# Design review: a minibinder for an ArsR family transcriptional regulator

The target is an ArsR family transcriptional regulator from Paenibacillaceae.

Target sequence: MQEIHEMAEQFKLLGDKTRLTMLALLKERALCVYEIVELLDTSQPNASQHLRKLKDAGLVIETRKGQWIYYSLNVENKPYIHAVLSHIPSLKEKTDQMNNNCCE

Starting binder sequence: NNPPSPEDEAEIARLRAGFERARPILEEVMRRRRAAGLGGALTRARMNSLYRDFKAAAEQAGLDVSETDLQTLFFLLIR

This is the structural model for those sequences.
């Protein structure tokens, strides 16, 4: 029963277009929050709130490279999430446009 | 389909207020650096040092914003 509850909560998180798009972008590579904001048509406070929800649920993690902070996917222990994301067409062309503009 | 909850809207409002308080801090740091001859084109080294000055000033002012959000604001403002 605990596994069904956890899956249901995580699917509710995936049921938001902004959060699903964030996960799909992060499938391509780790991104700074400003890169995510720039690639999405949303405000910084809105993006920050969505990322907090994803982080609290363990679907993304923050990592530090030098002084700069990046977000990365954390779905290796959640194969059903990984499987859902595999059905989304690649967003590599979009993330390649950013060319890792974070300093580092 | 799901509209933001009242809790979500309150969190967004708090984040927006924090960003508005952070903006003049960065502007003052940039003003001081220009006066000290550091206002040239942003090289990677100058961007890194600008962010360190901004972070220190934000901490001194007691700004209640996560470092992730501070970095996002920094990059959006220097564009």
């Amino acid at each position: 029963m605990q596994e069904i509850h956890e899956m249901a909560e995580q699917f509710k998180l995936l049921g938001d277009k902004t959060r699903l798009t964030m996960l799909a972008l992060l499938k391509e590579r780790a991104l700074c929050v400003y890169e995510i904001v720039e690639l999405l048509d949303t405000s910084q406070p809105n993006a920050s709130q969505h990322l907090r929800k994803l982080k609290d649920a363990g679907l993304v993690i923050e990592t530090r490279k030098g002084q700069w902070i990046y977000y990365s996917l954390n779905v290796e222990n959640k194969p059903y999430i990984h499987a859902v994301l595999s059905h989304i067409p690649s967003l590599k062309e979009k993330t390649d446009q950013m060319n890792n503009n974070c300093c580092e | 389909n799901n509209p933001p909850s009242p809790e979500d809207e309150a969190e967004i409002a708090r984040l927006r207020a924090g960003f508005e308080r952070a903006r003049p801090i960065l502007e003052e740091v940039m003003r001081r650096r220009r006066a000290a001859g550091l206002g040239g084109a942003l090289t990677r080294a100058r961007m890194n040092s600008l962010y360190r000055d901004f972070k220190a000033a934000a901490e001194q002012a007691g700004l209640d914003v996560s470092e992730t959000d501070l970095q996002t604001l920094f990059f959006l403002l220097i564009r």

All structures and outcomes here are computed predictions, not measurements, and real binding may differ.

## Step 1: glutamate 11 to arginine and aspartate 69 to histidine

Changing the binder's glutamate 11 to arginine and aspartate 69 to histidine is strongly disfavored by the calculation. In the starting design, Glu11 on helix 1 forms a salt bridge with target Arg52 and rests against Gln49, while Asp69 on helix 3 hydrogen-bonds to target Ser48 and Gln44.

The variant cannot be placed reliably, so its contacts are unknown. An arginine facing target Arg52 would plausibly turn attraction into repulsion, but either replacement could be responsible. The starting design remains the incumbent.

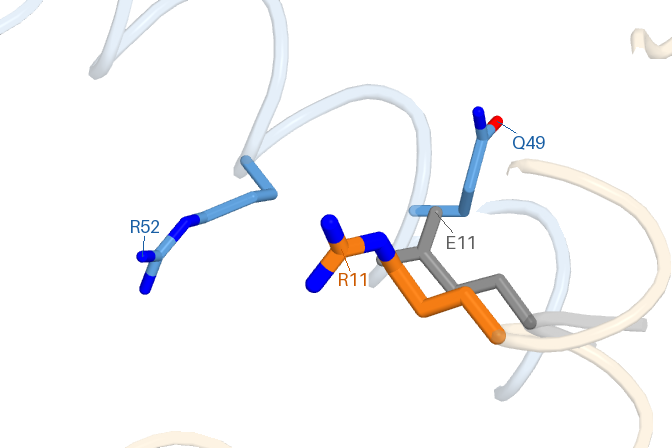
Binder glutamate 11 to arginine beside target Gln49 and Arg52, with the old side chain in gray, the new one in orange and target residues in blue. Here and below, any dashes link polar atoms that lie close in one sampled model; only those that persist from model to model count as bonds in the text.

## Step 2: glutamine 71 to valine

The replacement of glutamine 71 to valine, on binder helix 3, scores far below the incumbent and is dropped. Gln71 hydrogen-bonds to the backbone of target Gln67 and Ile69 and lies against the strand residues Trp68 and Ile69. Valine is shorter and has no polar group to make those bonds. That is a likely cause, though there is no dependable model of the new complex to confirm it.

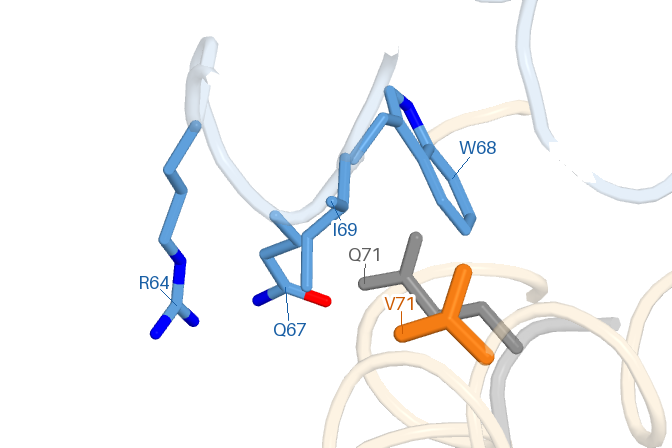
Binder glutamine 71 to valine, with target Arg64, Gln67, Trp68 and Ile69.

## Step 3: glutamine 71 to glutamate

Changing glutamine 71 to glutamate is predicted to diminish binding, so glutamine stays. Binder Glu71 keeps the packing against target Trp68 and Ile69 and the bond to the Ile69 backbone, and it adds a salt bridge with Arg64. The bond to the target's Gln67 backbone disappears, as does one between binder Asp8 and target Gln49.

An amide can both donate and accept hydrogen bonds, whereas a carboxylate only accepts. The donor seems to be worth more here than the added charge pair.

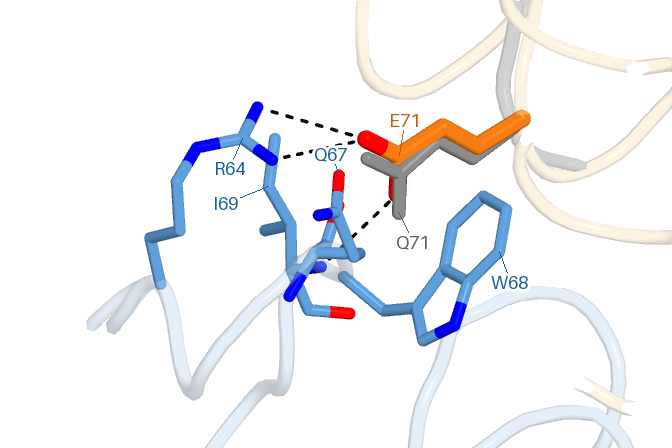
Binder glutamine 71 to glutamate, with target Arg64, Gln67, Trp68 and Ile69.

## Step 4: arginine 16 to glutamine and glutamine 71 to phenylalanine

Together, arginine 16 to glutamine and glutamine 71 to phenylalanine score far below the incumbent, and neither is kept. On binder helix 1, Gln16 settles against target Pro45, which the arginine only grazes. Binder Phe71 touches target Gln67 and Trp68, but its ring cannot supply the backbone hydrogen bonds.

Binder Asn48, Tyr51 and Glu67 also lose contacts along this stretch of the target. That pattern suggests disruption by the ring, although the replacement at 16 may contribute.

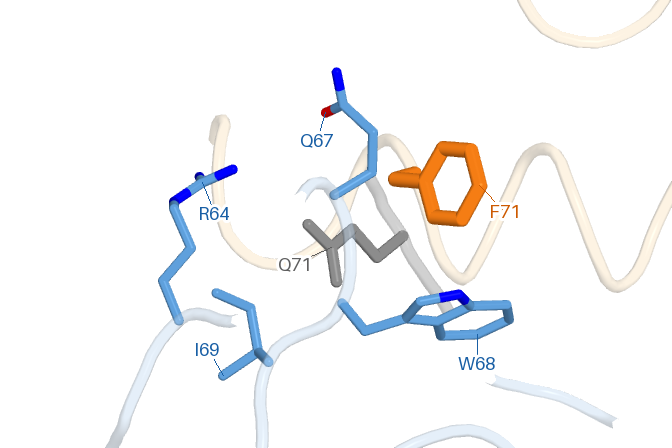
Binder glutamine 71 to phenylalanine, with target Arg64, Gln67, Trp68 and Ile69.

## Step 5: isoleucine 12 to threonine and threonine 72 to valine

The calculation favors isoleucine 12 to threonine combined with threonine 72 to valine, and this design becomes the incumbent. On helix 1, Ile12 simply leans on target Gln49, whereas Thr12 hydrogen-bonds to it. On helix 3, Thr72 contacts target Val33, Tyr34 and Gln44, while Val72 meets Val33, Val37, Pro45, Ala47 and Ser48. Binder Asn48 and Tyr51 also gain contacts with target Gln67.

Each replacement plausibly suits its surroundings, with a hydroxyl beside an amide and a methyl beside a largely nonpolar patch. Their contributions cannot be separated.

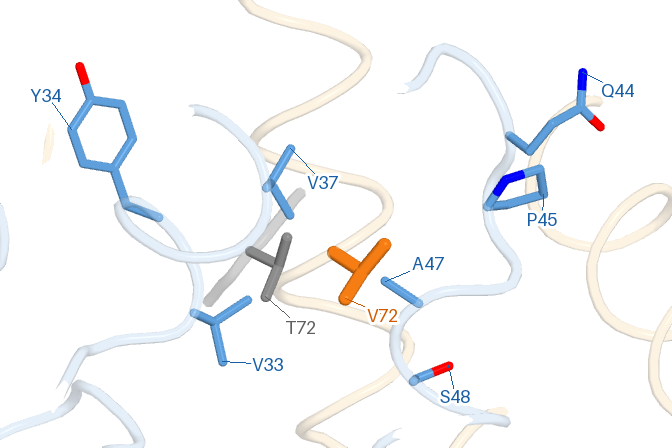
Binder threonine 72 to valine, with target Val33, Tyr34, Val37, Gln44, Pro45, Ala47 and Ser48.

## Step 6: aspartate 8 to leucine

Changing aspartate 8 to leucine is predicted to diminish binding sharply, and the incumbent stands. Asp8, on binder helix 1, has a salt bridge with target Lys53 and a backbone hydrogen bond with Gln49. Leu8 offers only packing against Gln49, and contacts shift as far away as binder helix 3. The likely cost is the loss of a negative charge beside a basic part of the target.

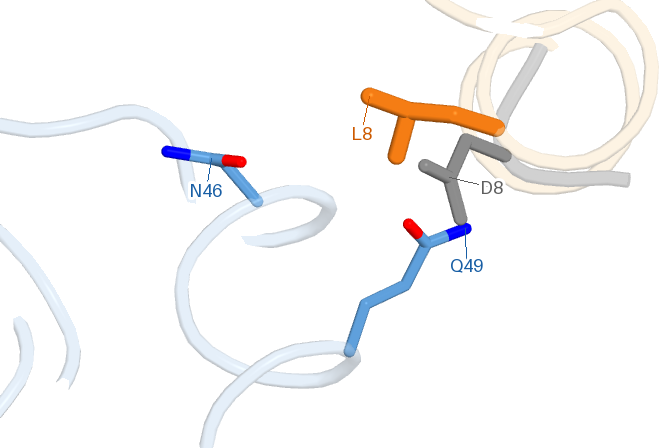
Binder aspartate 8 to leucine near target Asn46 and Gln49, with the old binder superimposed on the new pose.

## Step 7: asparagine 1 to proline

The replacement of asparagine 1 to proline scores about level with the incumbent and is not adopted. Neither residue, at the tip of the binder's opening loop, holds a lasting contact with the target, which fits the lack of effect.

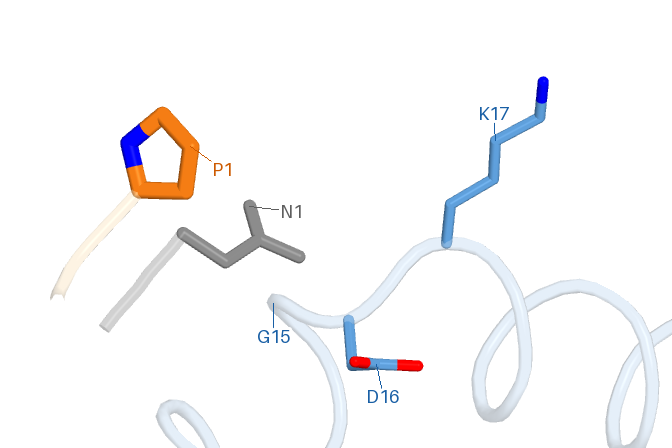
Binder asparagine 1 to proline, with target Gly15, Asp16 and Lys17.

## Step 8: leucine 76 to phenylalanine

Changing leucine 76 to phenylalanine is predicted to boost binding, giving a new incumbent. Near the end of helix 3, Leu76 touches target Val37, Ser43 and Pro45. Phe76 keeps the first two and trades Pro45 for Gln44 and Ala47. The broader ring probably covers this surface more fully.

Other contacts adjust as well. Binder Asp8, Glu11 and Thr12 gain packing, while Phe19, Thr68 and Val72 give some up, so part of the benefit may be indirect.

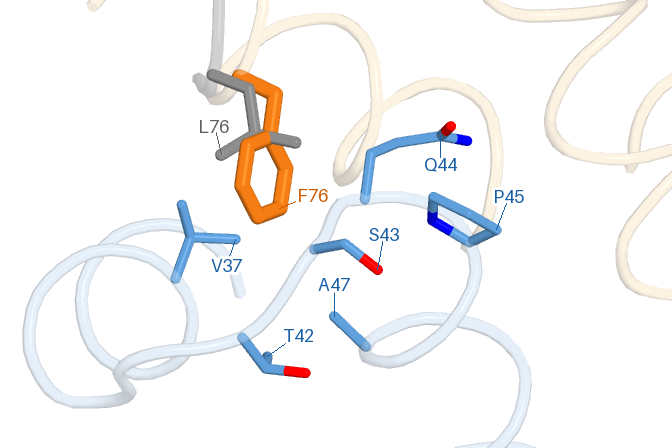
Binder leucine 76 to phenylalanine, with target Val37, Thr42, Ser43, Gln44, Pro45 and Ala47.

## Step 9: aspartate 69 to histidine and arginine 79 to glutamate

Pairing aspartate 69 to histidine with arginine 79 to glutamate is disfavored, and both are dropped. Binder His69 preserves the hydrogen bond to target Ser48 and adds packing there. At the binder's C-terminus, Arg79 lies against target Val37 and forms a salt bridge with Glu38. Glu79 loses both contacts and brings a negative charge close to that same Glu38. Repulsion is the more evident explanation, but a cost from histidine is not excluded.

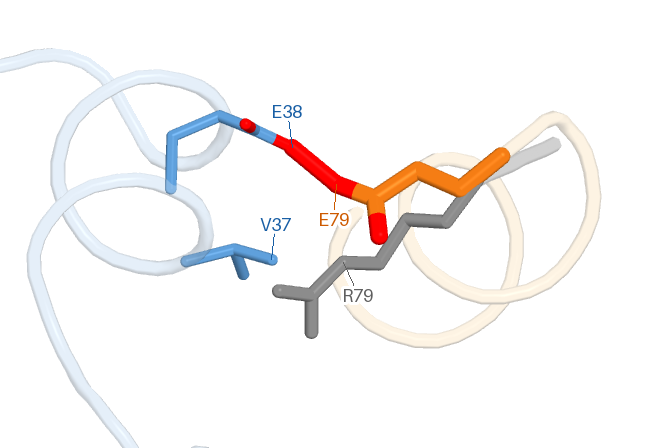
Binder arginine 79 to glutamate, with target Val37 and Glu38.

## Step 10: arginine 44 to threonine

Changing arginine 44 to threonine leaves predicted binding essentially unchanged, so arginine stays. On helix 2, Arg44 only brushes target Asn100, Asn101 and Glu104. Thr44 rests on Asn101 and bonds to its backbone, while binder Thr12 loses its hydrogen bond to target Gln49. The gain and loss may cancel, or contact with the target's terminal loop may be worth little.

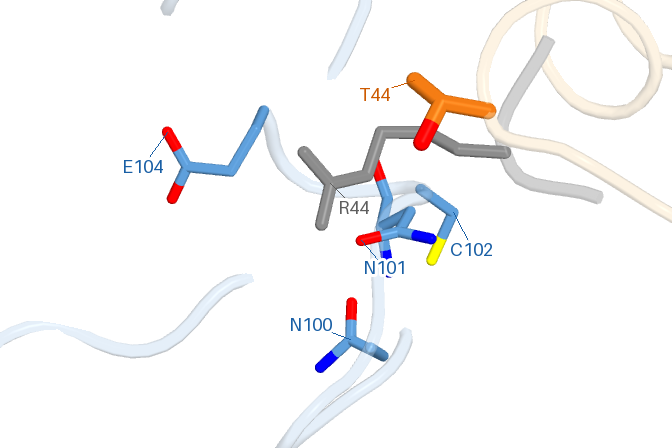
Binder arginine 44 to threonine, with target Asn100, Asn101, Cys102 and Glu104.

## Step 11: glutamate 67 to aspartate and phenylalanine 76 to tyrosine

With glutamate 67 to aspartate and phenylalanine 76 to tyrosine, the design scores about the same as the incumbent, which is retained. On helix 3, the shorter Asp67 keeps the salt bridge with target Arg64 but no longer rests on Ile69. Binder Tyr76 preserves the ring's packing and adds hydrogen bonds to the backbone of target Thr42 and Ser43.

Both aromatic residues appear to fit. The new bonds may merely repay the cost of removing water from the hydroxyl, or be offset by lost packing.

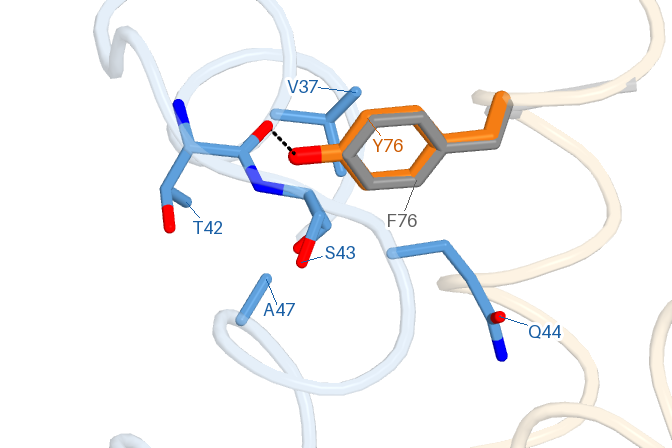
Binder phenylalanine 76 to tyrosine, with target Val37, Thr42, Ser43, Gln44 and Ala47.

## Step 12: arginine 16 to isoleucine and glutamate 67 to glutamine

The combination of arginine 16 to isoleucine and glutamate 67 to glutamine is neither favored nor disfavored, and is not carried forward. Binder Ile16 makes firmer contact with target Pro45 than arginine does. Binder Gln67 gives up the salt bridge with target Arg64 and scarcely reaches Ile69. That bridge therefore seems dispensable, unless the packing at position 16 compensates for it.

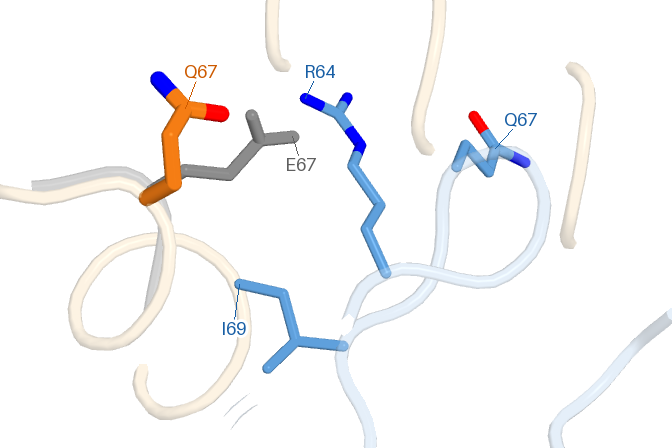
Binder glutamate 67 to glutamine, with target Arg64, Gln67 and Ile69.

## Step 13: leucine 15 to tyrosine and glutamine 71 to glutamate

Leucine 15 to tyrosine, together with glutamine 71 to glutamate, scores below the incumbent and is set aside. On helix 1, Tyr15 keeps leucine's contacts with target Pro45 and Ser48 and adds Gln49, but loses a backbone hydrogen bond with Gln44. Binder Glu71 again exchanges the bond to the target's Gln67 backbone for a salt bridge with Arg64. The result agrees with step 3 and leaves the tyrosine's own effect unresolved.

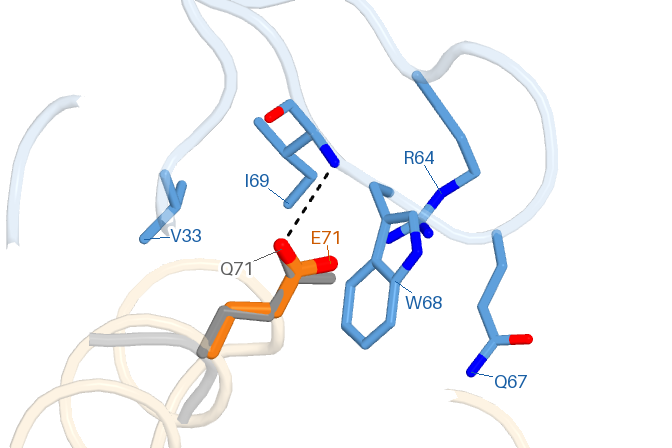
Binder glutamine 71 to glutamate, with target Val33, Arg64, Gln67, Trp68 and Ile69.

## Step 14: glutamate 11 to asparagine and glutamate 67 to tyrosine

Changing glutamate 11 to asparagine and glutamate 67 to tyrosine is predicted to diminish binding greatly, so the incumbent holds. Binder Glu11 hydrogen-bonds to target Gln49 and pairs with Arg52, but the shorter, neutral Asn11 hardly reaches either. Binder Tyr67 replaces the salt bridge to target Arg64 with packing and bonds to the target's Gln67 backbone.

Because step 12 tolerates a neutral residue at 67, position 11 is the stronger suspect. The tyrosine's bulk could also matter.

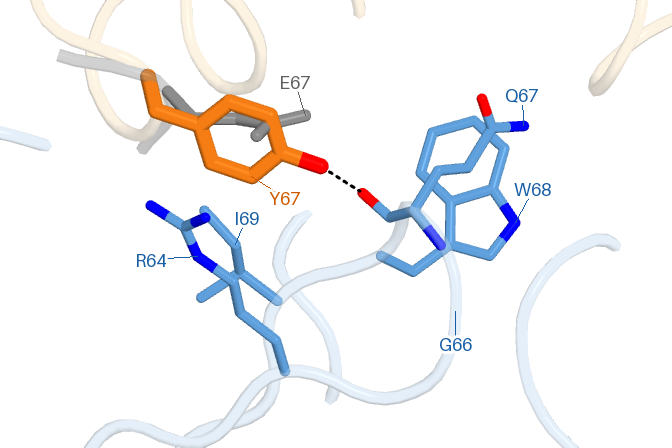
Binder glutamate 67 to tyrosine, with target Arg64, Gly66, Gln67, Trp68 and Ile69.

## Step 15: threonine 68 to tryptophan

The replacement of threonine 68 to tryptophan is heavily disfavored by the calculation and is dropped. On binder helix 3, Thr68 hydrogen-bonds to the target's strand residues Glu62 and Tyr71. The tryptophan loses those bonds and instead lies against target Ser48, Leu51 and Arg52, in a helix. It appears too large for the polar site that threonine occupies, and its new packing does not make up the difference.

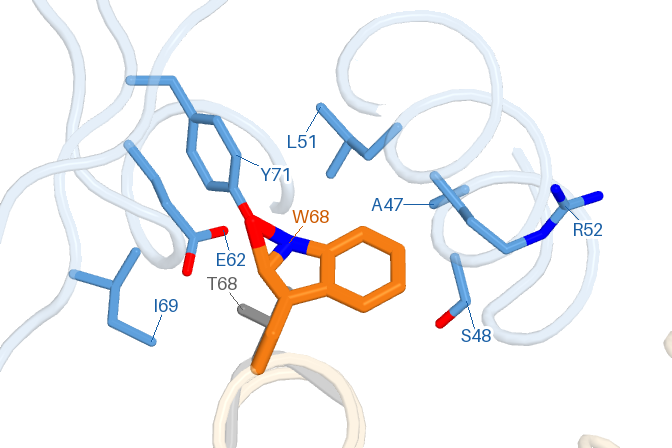
Binder threonine 68 to tryptophan, with target Ala47, Ser48, Leu51, Arg52, Glu62, Ile69 and Tyr71.

## Step 16: glutamate 11 to aspartate and threonine 68 to asparagine

A design carrying glutamate 11 to aspartate and threonine 68 to asparagine scores below the incumbent and is not kept. Binder Asp11 retains the hydrogen bond to target Gln49 and the salt bridge with Arg52, but loses its packing against that arginine. Binder Asn68 still bonds to target Glu62 and Tyr71, while its packing moves from Tyr71 to Ile69. Since these polar partners survive, side-chain length and shape probably matter at one or both positions.

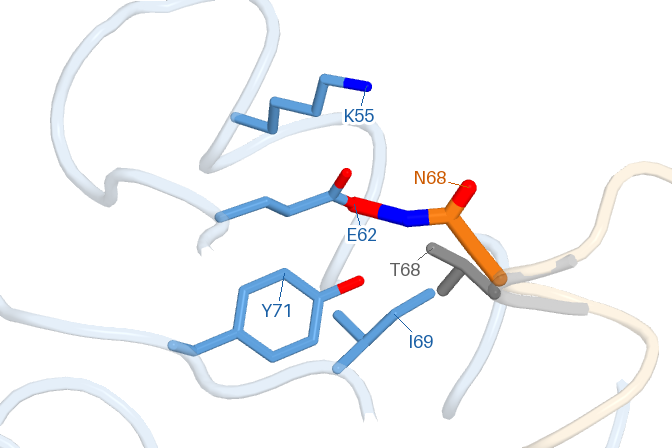
Binder threonine 68 to asparagine, with target Lys55, Glu62, Ile69 and Tyr71.

## The resulting design

The best design is the incumbent from step 8, which carries isoleucine 12 to threonine, threonine 72 to valine and leucine 76 to phenylalanine. It scores far above the start, and its interface is predicted with confidence.

Final binder sequence: NNPPSPEDEAETARLRAGFERARPILEEVMRRRRAAGLGGALTRARMNSLYRDFKAAAEQAGLDVSETDLQVLFFFLIR

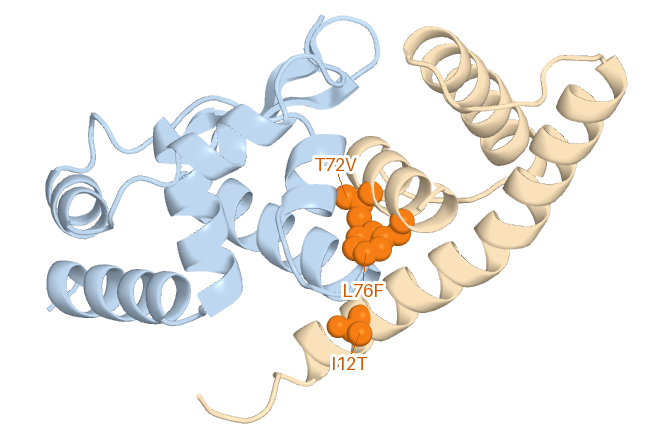
The whole final complex, with the target in pale blue, the binder in pale orange and the side chains that differ from the start as orange spheres.

## What the predictions favor against this target

Along the target's strands, the predictions favor closely fitted polar side chains on binder helix 3. Glutamine at 71 has the strongest support: it bonds to the backbone of target Gln67 and Ile69, and every design with valine, glutamate or phenylalanine there scores lower. Position 68 suits a small hydrogen-bonding residue, threonine, facing target Glu62 and Tyr71. A bulky ring there is best avoided.

Around target Val33, Val37 and Ala47, the preference is for nonpolar coverage. Phenylalanine at binder position 76 is favored over leucine, and tyrosine appears tolerated. Binder Val72 is supported only jointly with Thr12. Binder Phe75 and Tyr51 both rest against target Trp68, though their importance is untested.

At the edges, the predictions favor complementary charges: binder Asp8 and Glu11 toward target Arg52 and Lys53, and binder Arg79 toward target Glu38. Designs that remove or reverse these charges are disfavored, although only Asp8 is tested alone. Binder positions 1, 16, 44 and 67 accept some replacements with little predicted effect. Extra contacts are a poor reason to give up the amide at 71, the compact fit at 68 or the acidic face of helix 1.